The target is a DUF5675 domain-containing protein from a Gammaproteobacteria bacterium.

Target sequence: MPTLSLDRFAYHPTGTLGVLQASVAHFYTVEKPWEDNTPFKSCIPEGEYPMTWENSPKFGMCWHVNDVPDRTHILIHVGNTPRDVVGCIAVGRSLLGDSIGVAESRKAMSDLESITGGADWTLKVGFVKDVALTKA

Starting binder sequence: MSEWDKLWSEFVKFLHRQFKVLDREISDPKERFAAKYNMTIQLGILMRRNKTAEEIKEALRKILDEYLSR

Here is the predicted structure of the unmutated complex.
Amino acid sequence: MPTLSLDRFAYHPTGTLGVLQASVAHFYTVEKPWEDNTPFKSCIPEGEYPMTWENSPKFGMCWHVNDVPDRTHILIHVGNTPRDVVGCIAVGRSLLGDSIGVAESRKAMSDLESITGGADWTLKVGFVKDVALTKA
Amino acid sequence: MSEWDKLWSEFVKFLHRQFKVLDREISDPKERFAAKYNMTIQLGILMRRNKTAEEIKEALRKILDEYLSR
């Protein structure tokens, strides 16, 4: 099963930011802050989760992130800021320049749909603690 | 509102200016992504380590310069 890697780089009281890597492309993400995995308030725990491409009543076809401990209805969907998600993951082509969030979310979702092709994928959620890539 | 939020906004604007340089100067998409990824991750790490604005911008410029010198 192919893997999408969500590399979170900031846990902040107003939101959680990351980079979603999809083999030949990358996207920026925004989520709720970490609030002890509390439904509707918290981003999901770090871990690896199976995903299915399925219909949702509110967002239509999108990625459903399954098997999250004590959570249901976790999606990767369109959105710009932490207020636009209730524990889900919003993706964008770029970071917002004047607030915590992402931009070009509809285009990013279209790109992601094209890359993933409706097959089952694994989402790996982690946090980048050091700079192995840059030797900083 | 918070000091972090103000600094984050300042650094994202700085980062976007560097990304425009990368888009202009580096033709290989994989190399452009690697530079942008490294700069984004380094920003997150340095802000967690309470580095000054000058230290953070210097670190990001060093990454940019390394990719431009290739």

All structures here are computed, and every change in binding is a prediction rather than a measurement.

## Mutant 1: F33N/Y37W

F33N/Y37W, in the binder's second helix, ranks far lower than the starting design. Asn33 gives up the packing of Phe33 against target Gln21 and His26. Trp37 keeps target Val19 and reaches His26, but loses the tyrosine's hydrogen bond to Asp7 and its contacts with Gln21 and Leu133. Either mutation could be responsible.

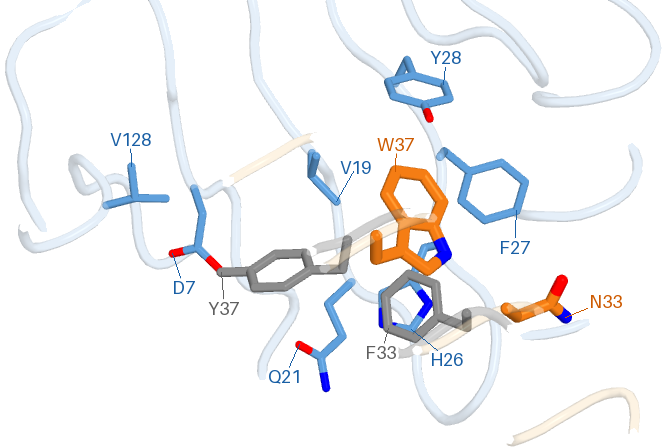
F33N/Y37W near target Asp7, Val19, Gln21 and His26, with old side chains gray, new ones orange and target residues blue. Dashes in these pictures mark polar contacts in a single prediction; a bond that most other predictions lack is treated as absent in the text.

## Mutant 2: I41Y

I41Y, also in helix 2, scores far below the starting design. Binder Ile41 sits against the hydrophobic target residues Phe9 and Val128. Tyrosine may be too bulky there, but the mutant cannot be placed reliably on the target, so its contacts are unknown.

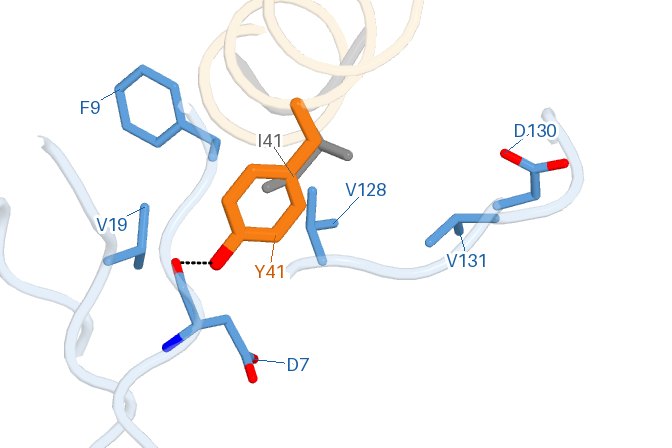
I41Y beside target Phe9, Val19 and Val128.

## Mutant 3: Q42F/R48S

Predicted affinity falls sharply with Q42F/R48S in helix 2. Binder Arg48 hydrogen-bonds to the target backbone at Phe9 and Val128 and lies against Phe127, whereas the short serine holds no lasting contact. Phe42 gains packing on target Leu133, so losing the arginine is the likelier cause.

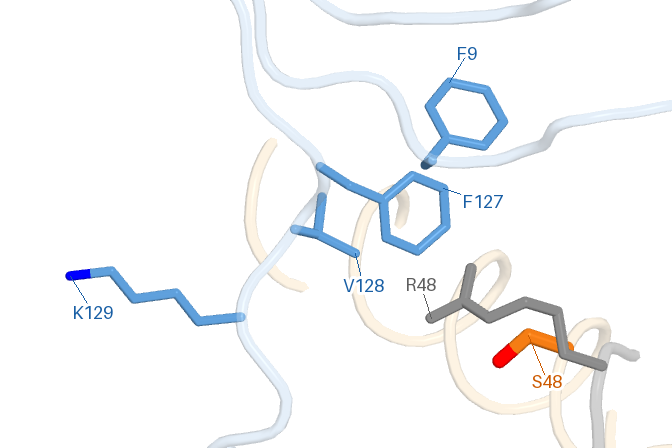
R48S with target Phe9, Phe127, Val128 and Lys129.

## Mutant 4: I41V

I41V is predicted to destabilize the complex. One carbon smaller, valine keeps target Val128 but loses Phe9. Nearby, binder Ile45 leaves target Lys129 and Asp130, and binder Arg48 loses its bond to the Val128 backbone. With both a larger and a smaller residue ranking lower, position 41 appears to need a close fit.

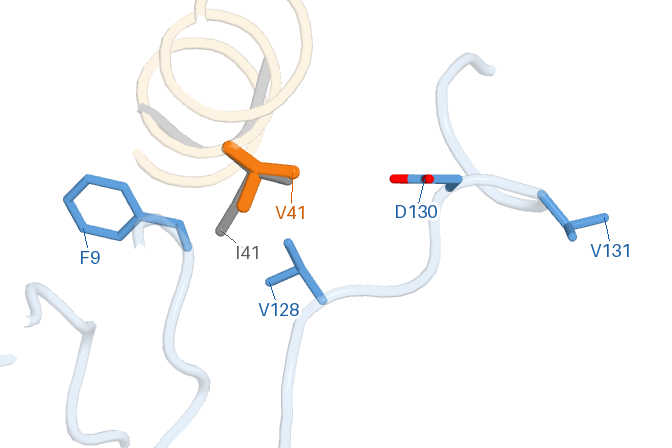
I41V next to target Phe9 and Val128.

## Mutant 5: D5E

With D5E, in helix 1, predicted affinity rises, and this mutant becomes the running best. Asp5 only grazes target His12, Thr14 and Ile100, while Glu5 rests against His12 and hydrogen-bonds to Thr14. The charge is the same, so the gain probably comes from the reach of an extra methylene.

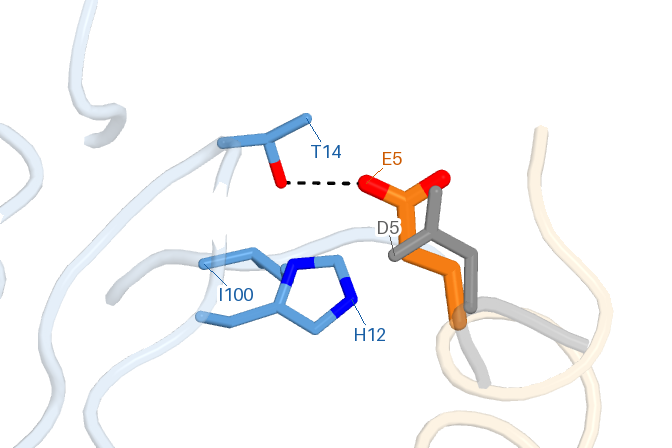
D5E with target His12, Thr14 and Ile100.

## Mutant 6: P29A/F33V

P29A/F33V scores above the running best, and both helix 2 mutations are carried forward. Neither proline nor alanine at binder position 29 engages the target, and Val33 keeps target His26 while dropping Gln21. The contacts do not explain the gain, and neither mutation can be credited alone.

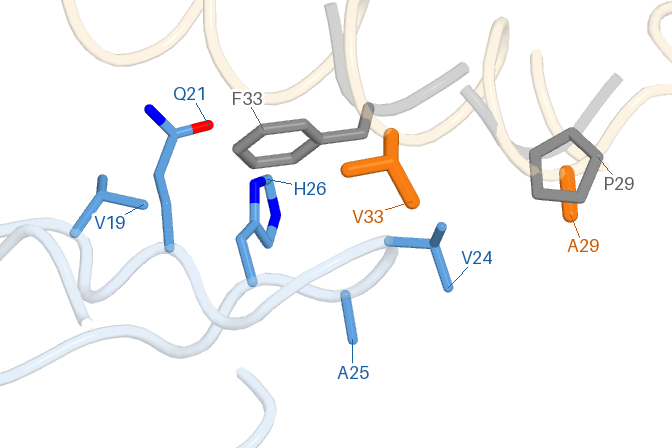
P29A/F33V near target Gln21, Val24 and His26.

## Mutant 7: K30E

K30E ranks level with the running best and is not kept. Early in helix 2, Lys30 has no stable partner on the target, while Glu30 meets target Val24. Neither that contact nor the reversed charge brings an evident benefit.

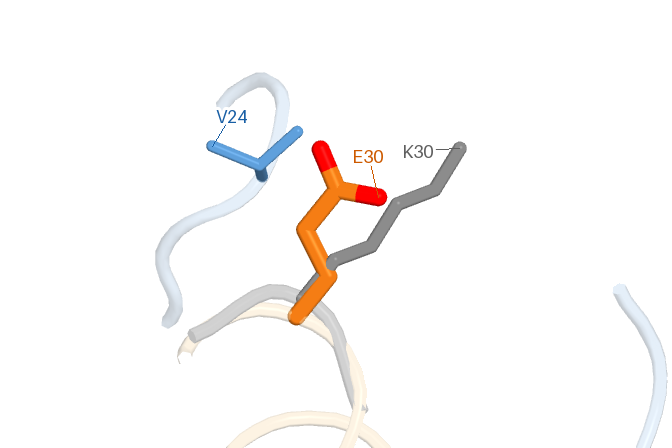
K30E beside target Val24.

## Mutant 8: W4N

W4N, in helix 1, is predicted to destabilize the complex severely. Trp4 covers target Ala10, His12 and Ile100, and the small, polar asparagine holds none of them. Binder Glu5 also loses its grip on target His12, Thr14 and Ile100, suggesting that the indole both buries surface and steadies its neighbor.

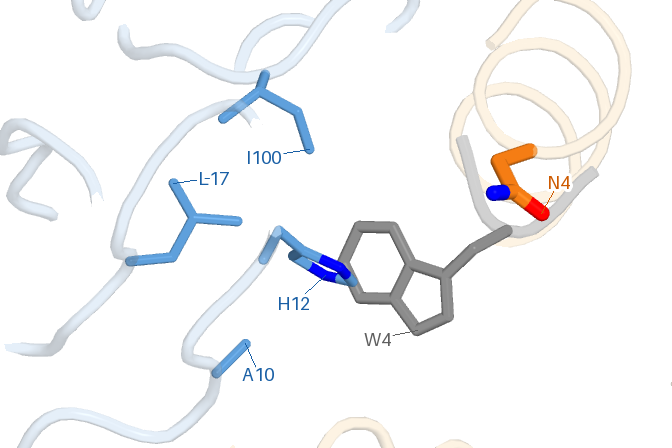
W4N with target Ala10, His12 and Ile100.

## Mutant 9: R48N

R48N ranks far lower than the running best. Asn48 still touches target Phe127, but the hydrogen bonds to the backbone of Phe9, Val128 and Lys129 disappear, and binder Val33, Tyr37 and Ile41 lose some packing too. Asparagine can donate hydrogen bonds, but presumably lacks the length to bridge these stretches of backbone.

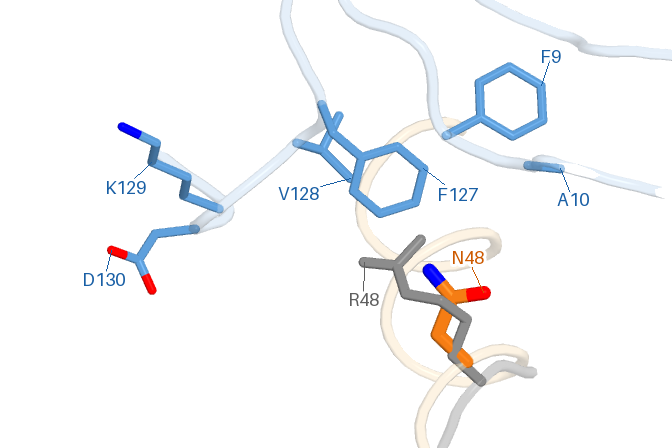
R48N among target Phe9, Phe127, Val128 and Lys129.

## Mutant 10: Y37W/R49N

Predicted affinity falls with Y37W/R49N, both in helix 2. Here Trp37 retains the hydrogen bond to target Asp7 and the packing on Val19, but again misses Gln21. Asn49 replaces the salt bridge from binder Arg49 to target Asp130 with a hydrogen bond. The cost could lie in the lost charge pairing, the larger ring or both.

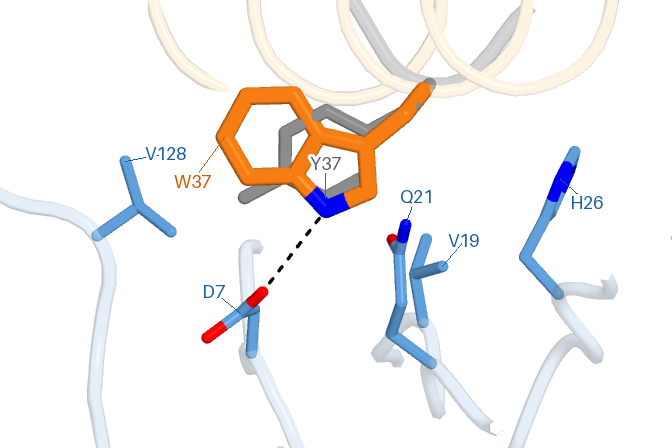
Y37W with target Asp7, Val19 and Gln21.

## Mutant 11: V12T/V33F

V12T/V33F scores far below the running best. In helix 1, Val12 nestles against target Leu95 and Gly97; threonine, similar in shape but polar, trades that packing for a hydrogen bond to the Gly97 backbone. Phe33 spreads over target Val24, Ala25 and His26, yet reverses part of an earlier favorable pair. Either mutation may contribute, despite the new contacts.

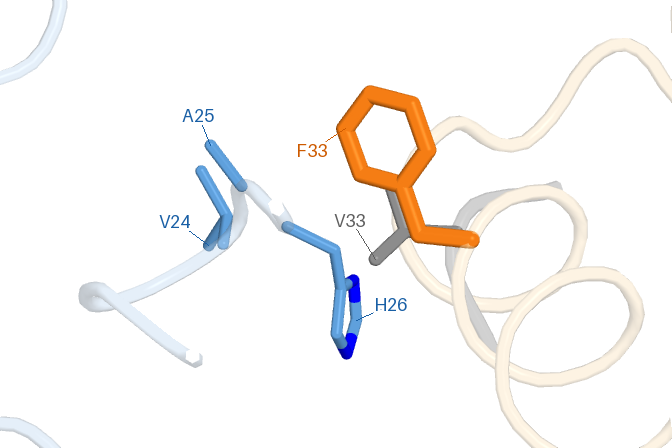
V33F beside target Val24, Ala25 and His26.

## Mutant 12: V12A

V12A ranks lower than the running best. Alanine loses target Leu95 and merely brushes Leu96 and Gly97, and the hydrogen bond from binder Thr40 to target Tyr28 also goes. This single mutation suggests that valine's branched, nonpolar bulk matters against this part of the target.

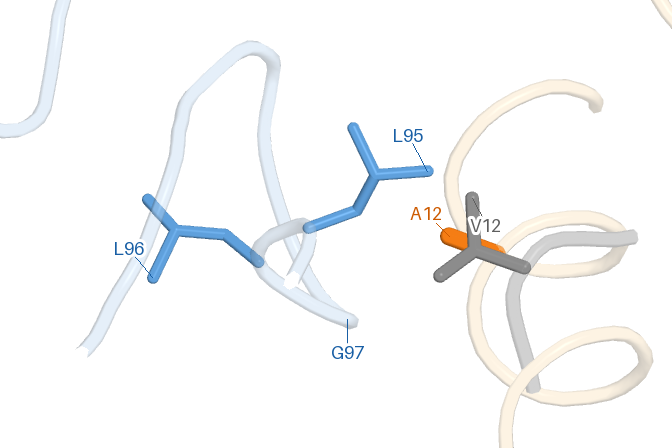
V12A with target Leu95, Leu96 and Gly97.

## Mutant 13: W8F

W8F, in helix 1, is predicted to stabilize the complex and joins the running best. Phe8 keeps target Phe9 and Leu17 but no longer reaches Leu95. Binder Ser9 loses its bond to the target Gly97 backbone, and binder Ile41 leaves target Phe9. The smaller ring may sit more comfortably, though these losses do not account for the improvement.

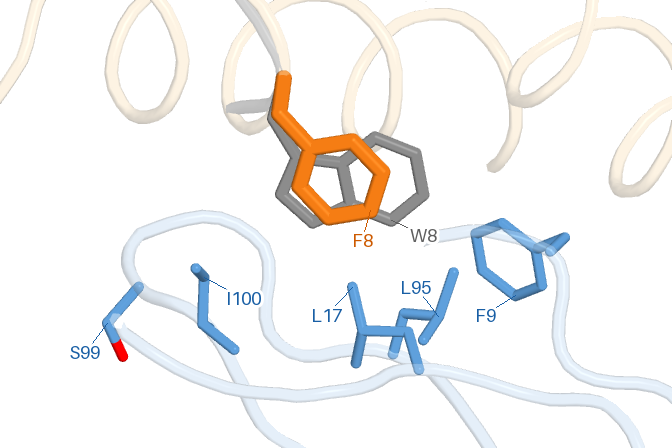
W8F among target Phe9, Leu17 and Leu95.

## Mutant 14: K6R/N38E

K6R/N38E leaves predicted affinity about the same and is set aside. Position 6, in helix 1, makes no sustained target contact with either side chain. In helix 2, Asn38 is by now similarly unengaged, and Glu38 only skims target Leu133. Both positions seem peripheral.

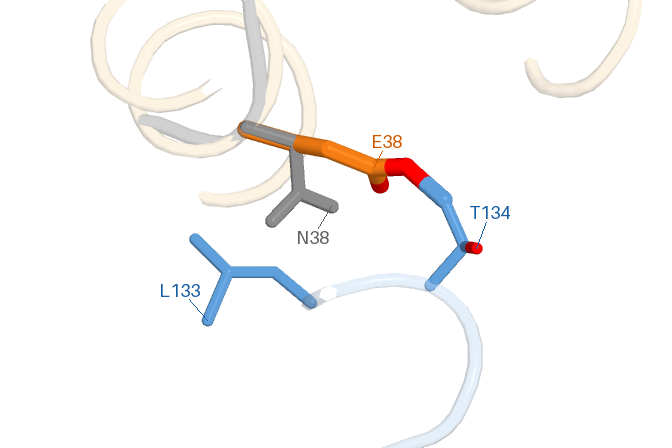
N38E near target Leu133 and Thr134.

## Mutant 15: K30L/R48Q

K30L/R48Q ranks far lower than the running best. The modelled complex is too uncertain to read contacts from. Beforehand, binder Lys30 scarcely reaches target Val24, while Arg48 bonds to the target backbone. The result for R48N makes losing arginine the stronger suspect, although K30L is not tested alone.

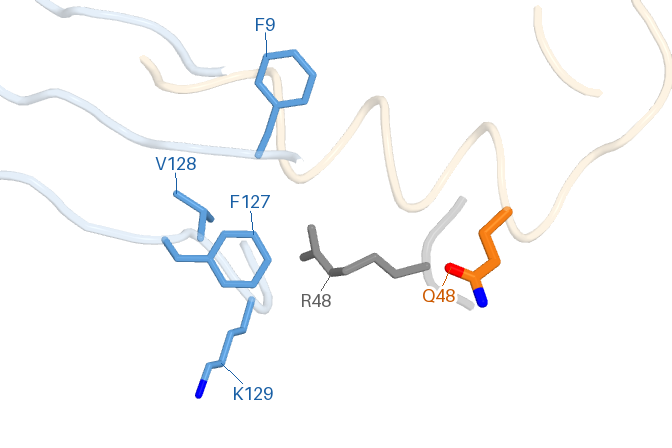
R48Q, overlaid on the earlier design's pose, with target Phe9, Phe127, Val128 and Lys129.

## Mutant 16: M1R/K62R

M1R/K62R scores on a par with the running best and is not adopted. At the binder's N-terminus, Arg1 turns a glancing contact with target Asp98 into a hydrogen bond to its backbone. Position 62, in helix 3, stays off the interface. A bond from a presumably mobile chain end may be worth little.

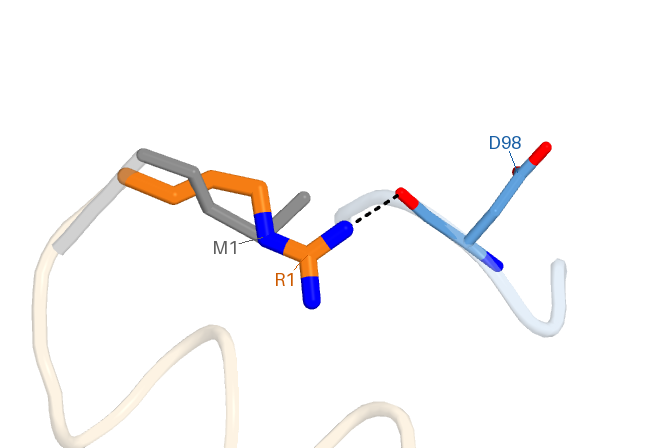
M1R beside target Asp98.

## Mutant 17: I45V

Predicted affinity holds steady with I45V, and the running best keeps isoleucine. In helix 2, Val45 stays against target Asp130 but loses Lys129, while binder Phe8 picks up target Ile100. The same trimming is costly at binder position 41, so the fit at 45 appears more forgiving.

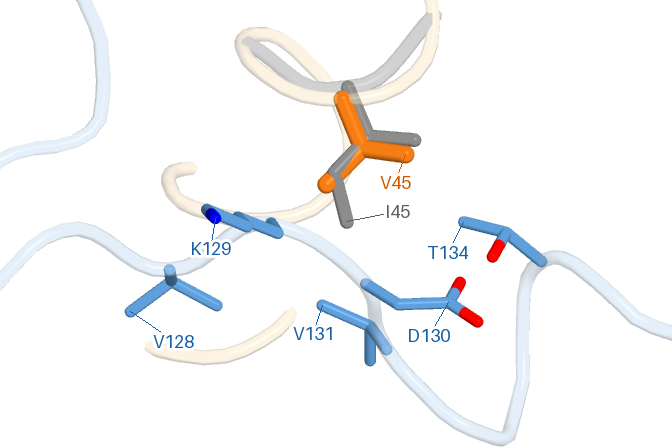
I45V with target Lys129, Asp130 and Val131.

## The final design

The overall best carries D5E/W8F/P29A/F33V. It ranks far higher than the starting design, and its interface is predicted with confidence.

Final binder sequence: MSEWEKLFSEFVKFLHRQFKVLDREISDAKERVAAKYNMTIQLGILMRRNKTAEEIKEALRKILDEYLSR

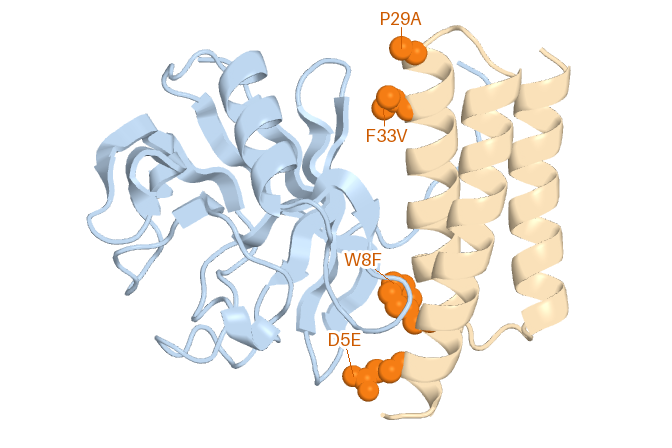
The final complex, with the target pale blue, the binder pale orange and side chains that differ from the start as orange spheres.

## What this target wants from a binder

The predictions favor two helices that combine fitted hydrophobic packing with polar side chains long enough to reach their partners. On binder helix 1, that means a large aromatic at position 4 against target Ala10 and His12, and glutamate at 5 to reach target Thr14. Phenylalanine is preferred to tryptophan at 8, over target Phe9 and Leu17, and valine suits position 12, against target Leu95 and Gly97.

On helix 2, the clearest predicted preferences are Arg48, bridging the target backbone at Phe9, Val128 and Lys129, and Ile41, against target Val128. Paired mutations give less direct support to binder Val33 on target His26, binder Tyr37 bonded to target Asp7, and binder Arg49 paired with target Asp130.

The predictions argue against shortening binder Arg48, putting a small polar residue at 4, shrinking Val12 or resizing Ile41. Binder positions 1, 6, 30, 38, 45 and 62 each tolerate a substitution without gain. Contacts alone are a poor guide here: a new hydrogen bond can leave predicted affinity flat, and a smaller side chain can rank higher while touching less of the target.